Interviewer: The target is preprotein translocase subunit SecA from Bacteroidota: MLENSCYCCSGKAFEICCQPFLRGNRTPLIPEELMRSRYTAYVLANVDYLLETTLPSKRELYSRREIERWAKNSHWQKLEIIETEENIVMFKAYYRDKKLRPFVHYERSVFEQQEGKWYYADGTIIE

The starting nanobody is: EVQLVESGGGVVQPGGSLRLSCVASRIDFESAAMAWYRQTPGNQRDWLATITSGGRTRYADSVKGRFTVSRDNAKNTVYLQMNSLRPEDTALYYCRDVIGDYWGQGTLVTVSS

Predicted complex (target, then binder):
Amino acid sequence: MLENSCYCCSGKAFEICCQPFLRGNRTPLIPEELMRSRYTAYVLANVDYLLETTLPSKRELYSRREIERWAKNSHWQKLEIIETEENIVMFKAYYRDKKLRPFVHYERSVFEQQEGKWYYADGTIIE
Amino acid sequence: EVQLVESGGGVVQPGGSLRLSCVASRIDFESAAMAWYRQTPGNQRDWLATITSGGRTRYADSVKGRFTVSRDNAKNTVYLQMNSLRPEDTALYYCRDVIGDYWGQGTLVTVSS
Repeated sequence: MLENSCYCCSGKAFEICCQPFLRGNRTPLIPEELMRSRYTAYVLANVDYLLETTLPSKRELYSRREIERWAKNSHWQKLEIIETEENIVMFKAYYRDKKLRPFVHYERSVFEQQEGKWYYADGTIIE
Repeated sequence: EVQLVESGGGVVQPGGSLRLSCVASRIDFESAAMAWYRQTPGNQRDWLATITSGGRTRYADSVKGRFTVSRDNAKNTVYLQMNSLRPEDTALYYCRDVIGDYWGQGTLVTVSS
């Protein structure tokens, strides 16, 4: 029985799915792997990982405090990968706010490879 | 380097309660997700519970409803409240940063009938 399943909803154990990426023992080889690890970072409120995996030239556009607040105040429920295409991942993240009201974050995320590593570059909310 | 010190173990009767503590140092505790594990002789360490830095918790089926994980960021401490203890809960208990590589010495819990 799979007890400590990965938060990214891959069906794999955390220890062989997102944990190696979060630890820095492995580097995501495709955008989907990076996206799943970043979602897991939101669930665990690992803000350093989220900033480190954001394209270096765009990190200053993101507020550490606002990322932390959203990660910590949300009850993350489920990640659903809708579509993957080269450097693009479309996904839905289901969560509830502090008042337990349900939300769906539907995003088309663009990733870029720099010096052999994938980074989150941009995202467009779909709706 | 990260240091983890578990305490609060002891001998209790079946049905009893214990509260374990784990003090973490040299870690950004407020940003860390923390987890509890236990190990019986001859077996692997089993995951029991996780608490995120935001306070969200998750439990293994074997302990859900009996154990509660909590944290006190001001004291860099994570707790495991264990109620309705059973002989099969006898084990060495460990805390850990969810993504960390370090294990403490553990604290022994013995539930004797």

Designer: All structures and binding outcomes here are computed predictions, not measurements.

Interviewer: Is the Gly100Lys variant, altered in CDR3, a poorer binder than our reference, the starting design?

Designer: Yes, it is predicted to be far poorer. Glycine's backbone hydrogen-bonds to target Arg23, whereas the lysine design has no reliable docking position. A positive side chain may disturb the loop near that arginine.

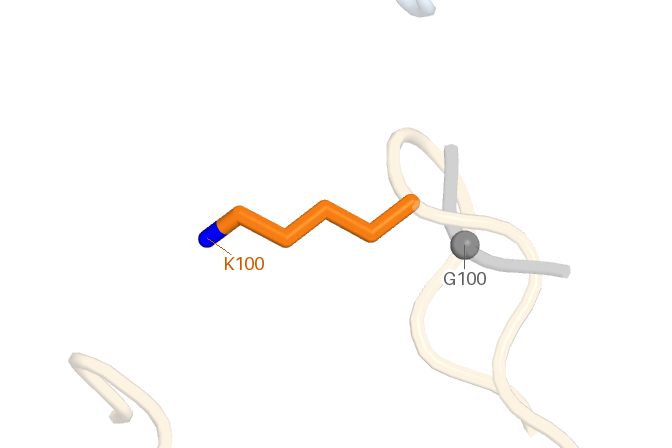
Gly100Lys is overlaid on the earlier pose, with old in gray and new in orange; target residues, blue in close-ups, are too distant to appear. In every panel, a dashed line is a polar contact in that particular model; the description keeps to bonds found in a majority of the models.

Interviewer: Is Ile99Ser, next door, a gain-of-affinity mutation?

Designer: No, it greatly reduces predicted affinity. Isoleucine rests against target Leu22, and its backbone bonds to target Arg23. With serine, no convincing complex emerges, perhaps because a small polar group cannot replace that hydrophobic contact.

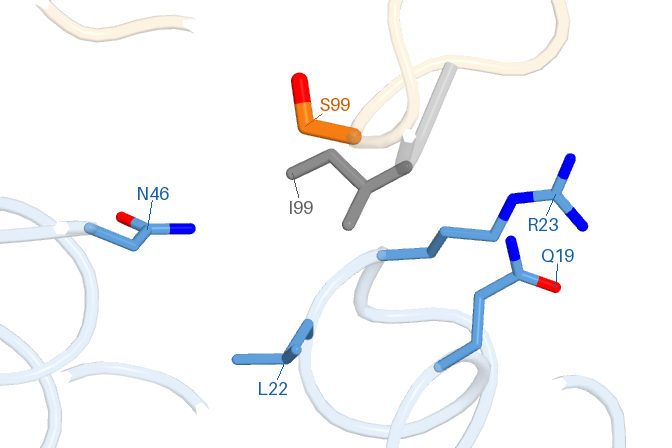
Ile99Ser is overlaid on the earlier pose beside target Gln19, Leu22 and Arg23.

Interviewer: Can the CDR2 variant Arg58Leu out-bind the reference?

Designer: No, it falls far short in the prediction. Arginine hydrogen-bonds to the target's Asn4 and Ser5 backbone and lies against its Tyr7. Leucine's side chain cannot form hydrogen bonds, which may be why this design's placement is uncertain.

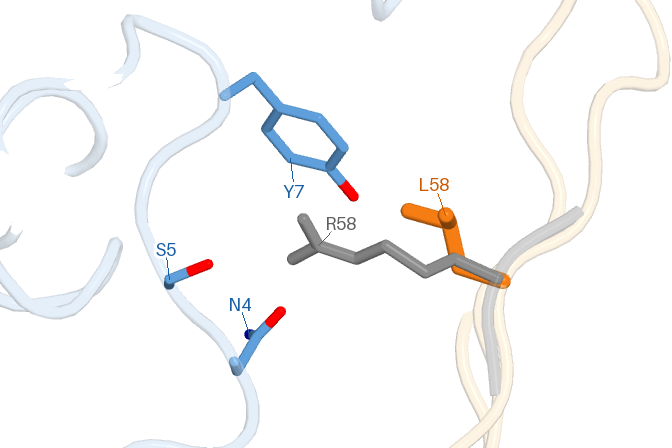
Arg58Leu is overlaid on the earlier pose near target Asn4, Ser5 and Tyr7.

Interviewer: Tell me whether Ser53Pro, also in CDR2, affects binding.

Designer: It seems to: predicted binding improves, and this becomes the reference. Serine only grazes target Leu44, Ala45 and Lys72, while proline nestles against them. Binder Val98 also gains contact with that leucine. The compact ring probably suits this largely nonpolar patch and may steady the loop.

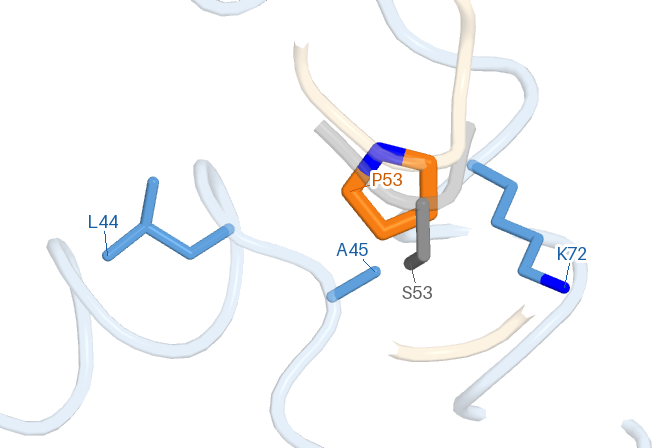
Ser53Pro appears with target Leu44, Ala45 and Lys72.

Interviewer: Does Pro53Tyr gain or lose affinity?

Designer: It loses a great deal of predicted affinity. Tyrosine keeps proline's partners and hydrogen-bonds to the backbone of target Ala71, while binder Ser31 gains a bond to target Lys72. But binder Glu30 and Ile99 lose their backbone bonds to target Lys72 and Arg23, respectively, and binder Ala33 leaves target Leu44. The bulky ring seems to shift the wider interface.

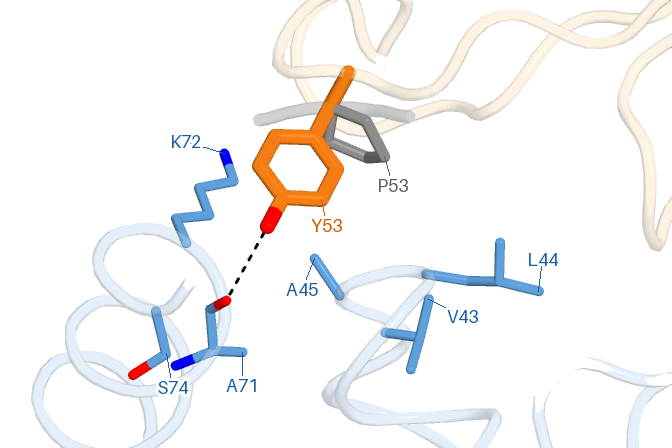
Pro53Tyr appears with target Leu44, Ala45, Ala71 and Lys72.

Interviewer: Tighter or looser binding after Pro53Lys?

Designer: Much looser, as modelled, so proline stays. Its snug fit gives way to an unresolved arrangement. Lysine is long and flexible, and target Lys72 may repel it.

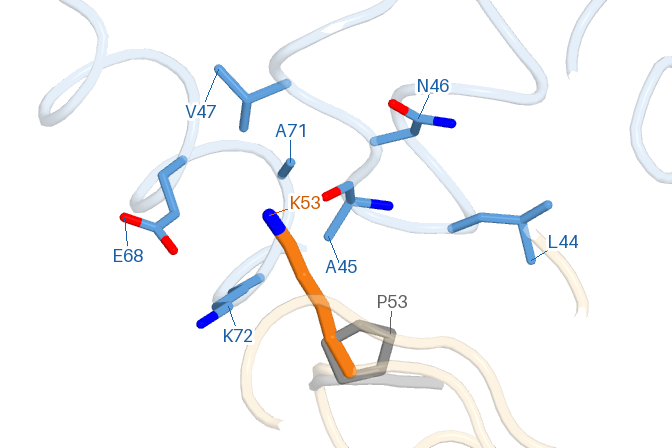
Pro53Lys is overlaid on the earlier pose near target Leu44, Ala45 and Lys72.

Interviewer: Does Ala33Gly, in CDR1, make a poorer binder than the reference?

Designer: Yes, a poorer one is predicted. Alanine's methyl group meets target Leu44, while glycine makes no lasting contact, and binder Pro53 slips off target Lys72. Even this small hydrophobic contact appears useful.

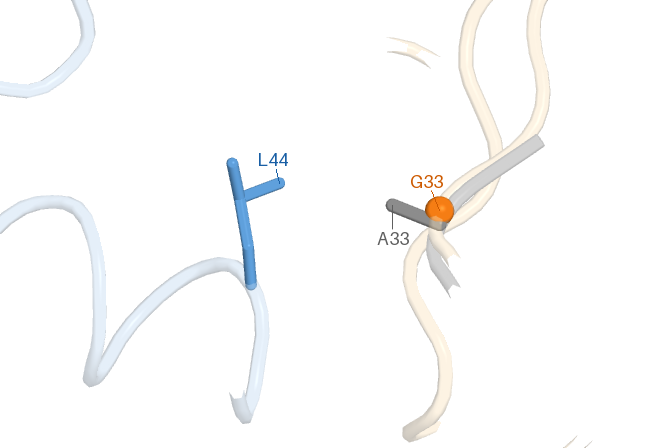
Ala33Gly appears with target Leu44.

Interviewer: Is Thr50Tyr, in CDR2, a gain-of-affinity mutation?

Designer: No, computed affinity drops sharply. Threonine just brushes target Asn4 and Tyr7, and the tyrosine design cannot be placed reliably. There may be too little room for a ring.

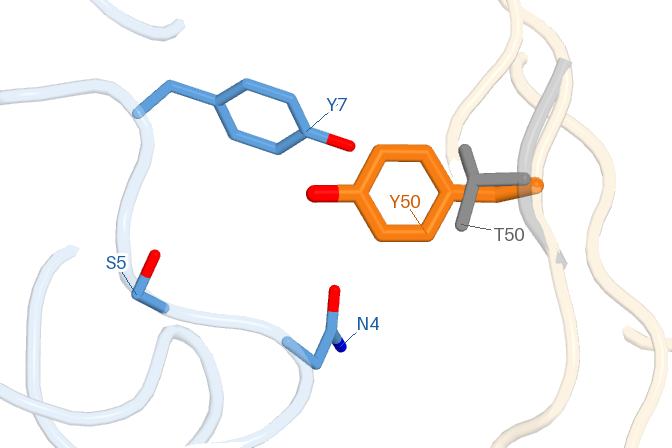
Thr50Tyr is overlaid on the earlier pose beside target Asn4, Ser5 and Tyr7.

Interviewer: Can Thr50Arg out-bind the reference?

Designer: No, it is predicted to fall far short. Again, no dependable complex forms. Threonine's light touch on the target may reflect a tight space that cannot take a long, charged side chain.

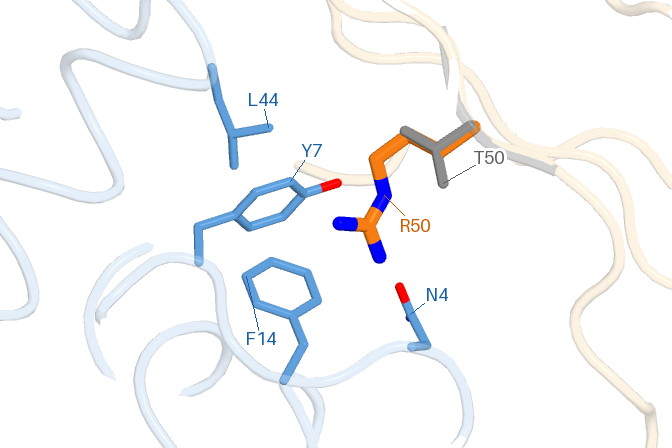
Thr50Arg is overlaid on the earlier pose near target Asn4, Tyr7, Phe14 and Leu44.

Interviewer: Tell me whether Ile99Arg in CDR3 affects binding.

Designer: It seems to: modelled binding weakens greatly. Isoleucine sits against target Leu22, but with arginine the docking is unclear. A positive charge probably suits neither that leucine nor neighbouring target Arg23.

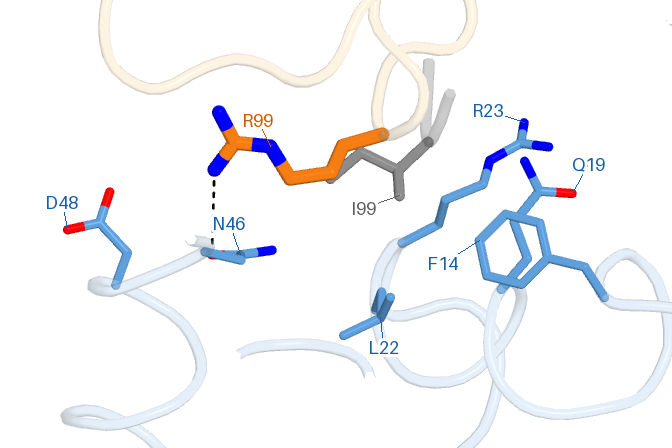
Ile99Arg appears with target Phe14, Gln19, Leu22 and Arg23.

Interviewer: Does Val98Ile, in the same loop, gain or lose affinity?

Designer: It gains predicted affinity and becomes the reference. Like valine, isoleucine contacts target Phe14 and bonds through its backbone to target Gln19. Binder Ile99 now reaches target Leu44 and binder Asp101 settles against target Arg23, although binder Pro53 loses target Lys72. The extra carbon may help seat the loop.

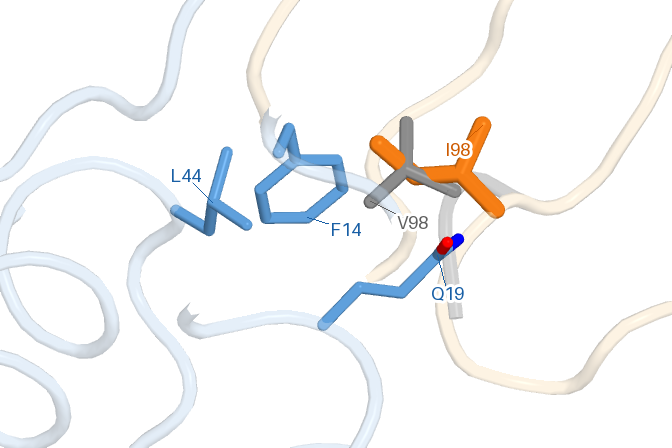
Val98Ile appears with target Phe14, Gln19 and Leu44.

Interviewer: Tighter or looser after Asp101Asn in CDR3?

Designer: Far looser, by prediction. Aspartate lies against target Arg23 and forms a salt bridge with it; asparagine leaves the binding mode uncertain. Their sizes are similar, so the negative charge is probably what matters.

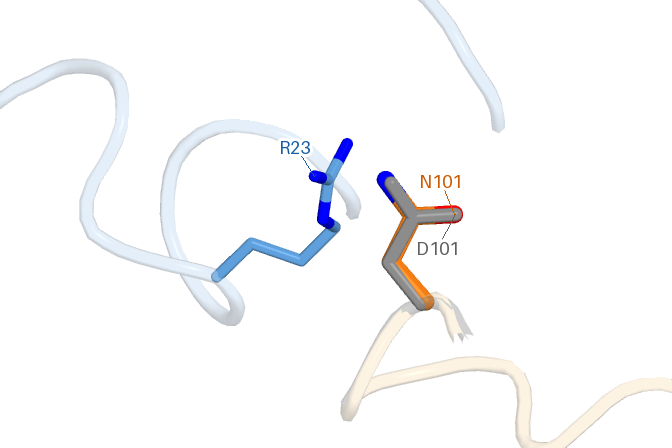
Asp101Asn is overlaid on the earlier pose beside target Arg23.

Interviewer: Does Arg58Leu make a poorer binder when applied to the current reference?

Designer: Yes, it is expected to be much poorer. Leucine keeps the contact with target Tyr7 but forfeits the hydrogen bonds to target Asn4 and Ser5. Binder Thr50 now touches and bonds to that tyrosine, and binder Asp46 replaces Asp61 as the like charge near target Glu3. The new contacts apparently cannot make up for arginine's bonds.

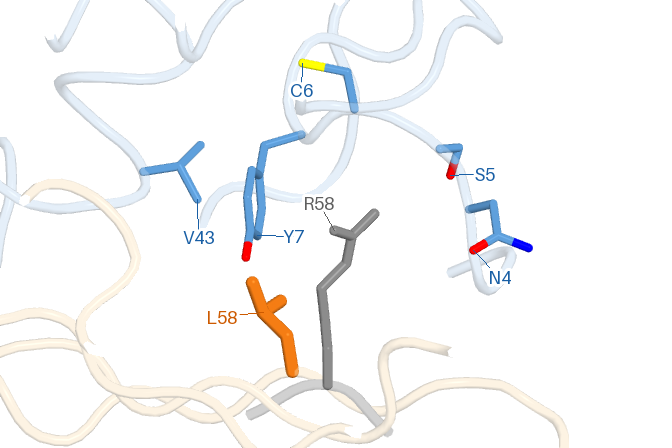
Arg58Leu appears with target Asn4, Ser5 and Tyr7.

Interviewer: Is Arg96Ser, at the base of CDR3, a gain-of-affinity mutation?

Designer: Yes, predicted affinity improves greatly, making this the reference. The binder's arginine sits near target Arg23, positive against positive. Serine has no stable target contact, but binder Ile98 gains a backbone bond to that target arginine. Relief of repulsion is the likely explanation.

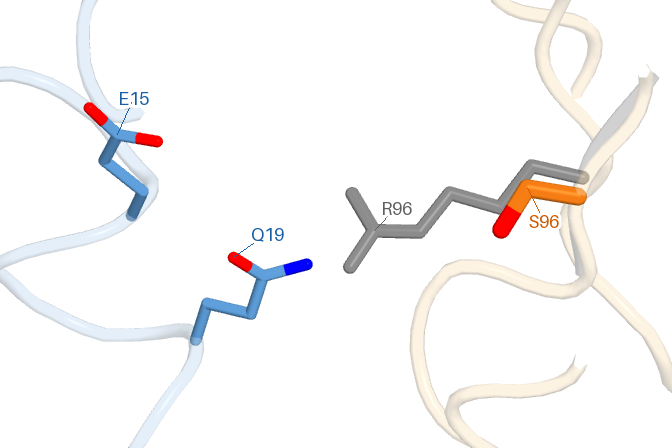
Arg96Ser appears with target Glu15 and Gln19.

Interviewer: Can Thr50Glu in CDR2 out-bind that design?

Designer: No, its computed binding falls far short. Where threonine skims target Tyr7, glutamate presses against it and hydrogen-bonds to both it and target Asn4. However, binder Arg56 loses its bond and packing with target His75. Accommodating a larger, charged group may cost more than the new bonds return.

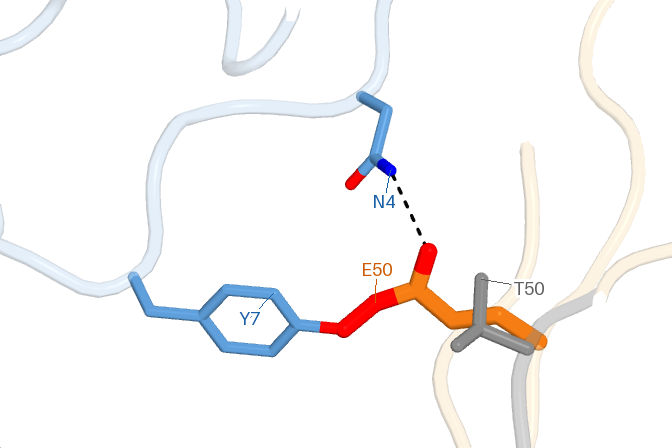
Thr50Glu appears with target Asn4 and Tyr7.

Interviewer: Tell me whether Arg56Asn, also in CDR2, affects binding.

Designer: It doesn't appear to: predicted binding is about the same, and the reference keeps arginine. Asparagine still hydrogen-bonds to target His75 but gives up the packing there and the bond to target Asn73's backbone. Binder Glu30 gains a backbone bond to target Lys72, which may compensate.

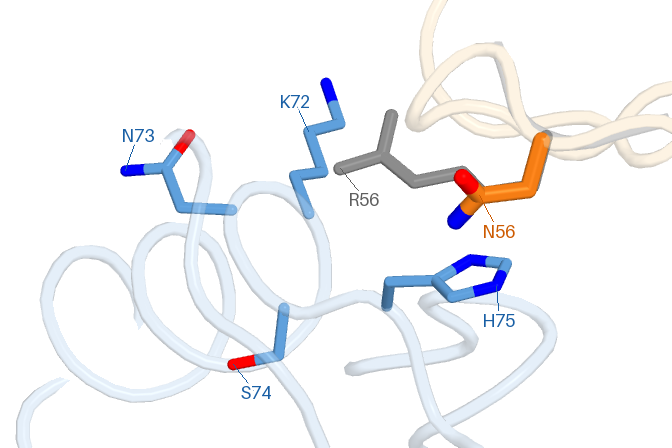
Arg56Asn appears with target Lys72, Asn73 and His75.

Interviewer: Tighter or looser after Ile99Thr in CDR3?

Designer: Much looser in the prediction. Isoleucine spans target Leu22 and Leu44, while threonine reaches only Leu22. Binder Ile98 picks up target Leu44 and binder Gly100 makes a backbone bond to target Arg23, but that is not enough. Together with serine and arginine, this suggests the position needs hydrophobic bulk.

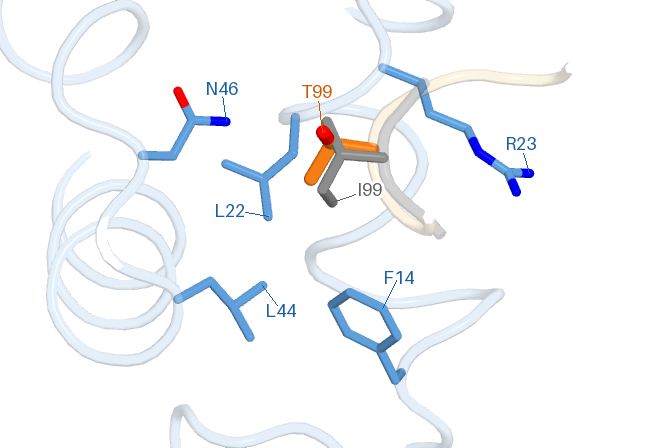
Ile99Thr appears with target Leu22, Arg23 and Leu44.

Interviewer: Which design is best overall?

Designer: Ser53Pro+Arg96Ser+Val98Ile, which has a confidently modelled interface and is predicted to bind far better than the start: EVQLVESGGGVVQPGGSLRLSCVASRIDFESAAMAWYRQTPGNQRDWLATITPGGRTRYADSVKGRFTVSRDNAKNTVYLQMNSLRPEDTALYYCSDIIGDYWGQGTLVTVSS

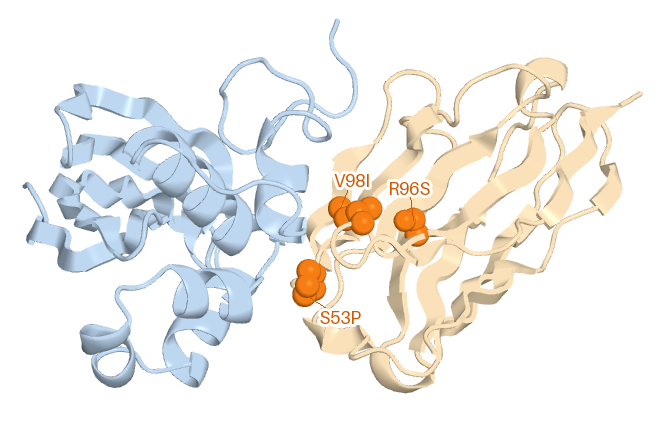
The whole final complex shows the target in pale blue, the binder in pale orange and the mutated side chains as orange spheres.

Interviewer: What does this target want from a binder?

Designer: In CDR3, the predictions favor isoleucines at 98 and 99, covering target Phe14, Leu22 and Leu44. Around target Arg23, they favor negatively charged Asp101, glycine at 100 and a small, neutral serine at 96.

Elsewhere on the binder, they prefer compact Pro53 against target Leu44 and Ala45, alanine over glycine at 33, and Arg58 reaching target Asn4, Ser5 and Tyr7. Position 56 accepts arginine or asparagine, both of which hydrogen-bond to target His75.

They disfavor positive charge near target Arg23, polar residues at binder position 99, and larger side chains at 50 and 53, even ones that add hydrogen bonds.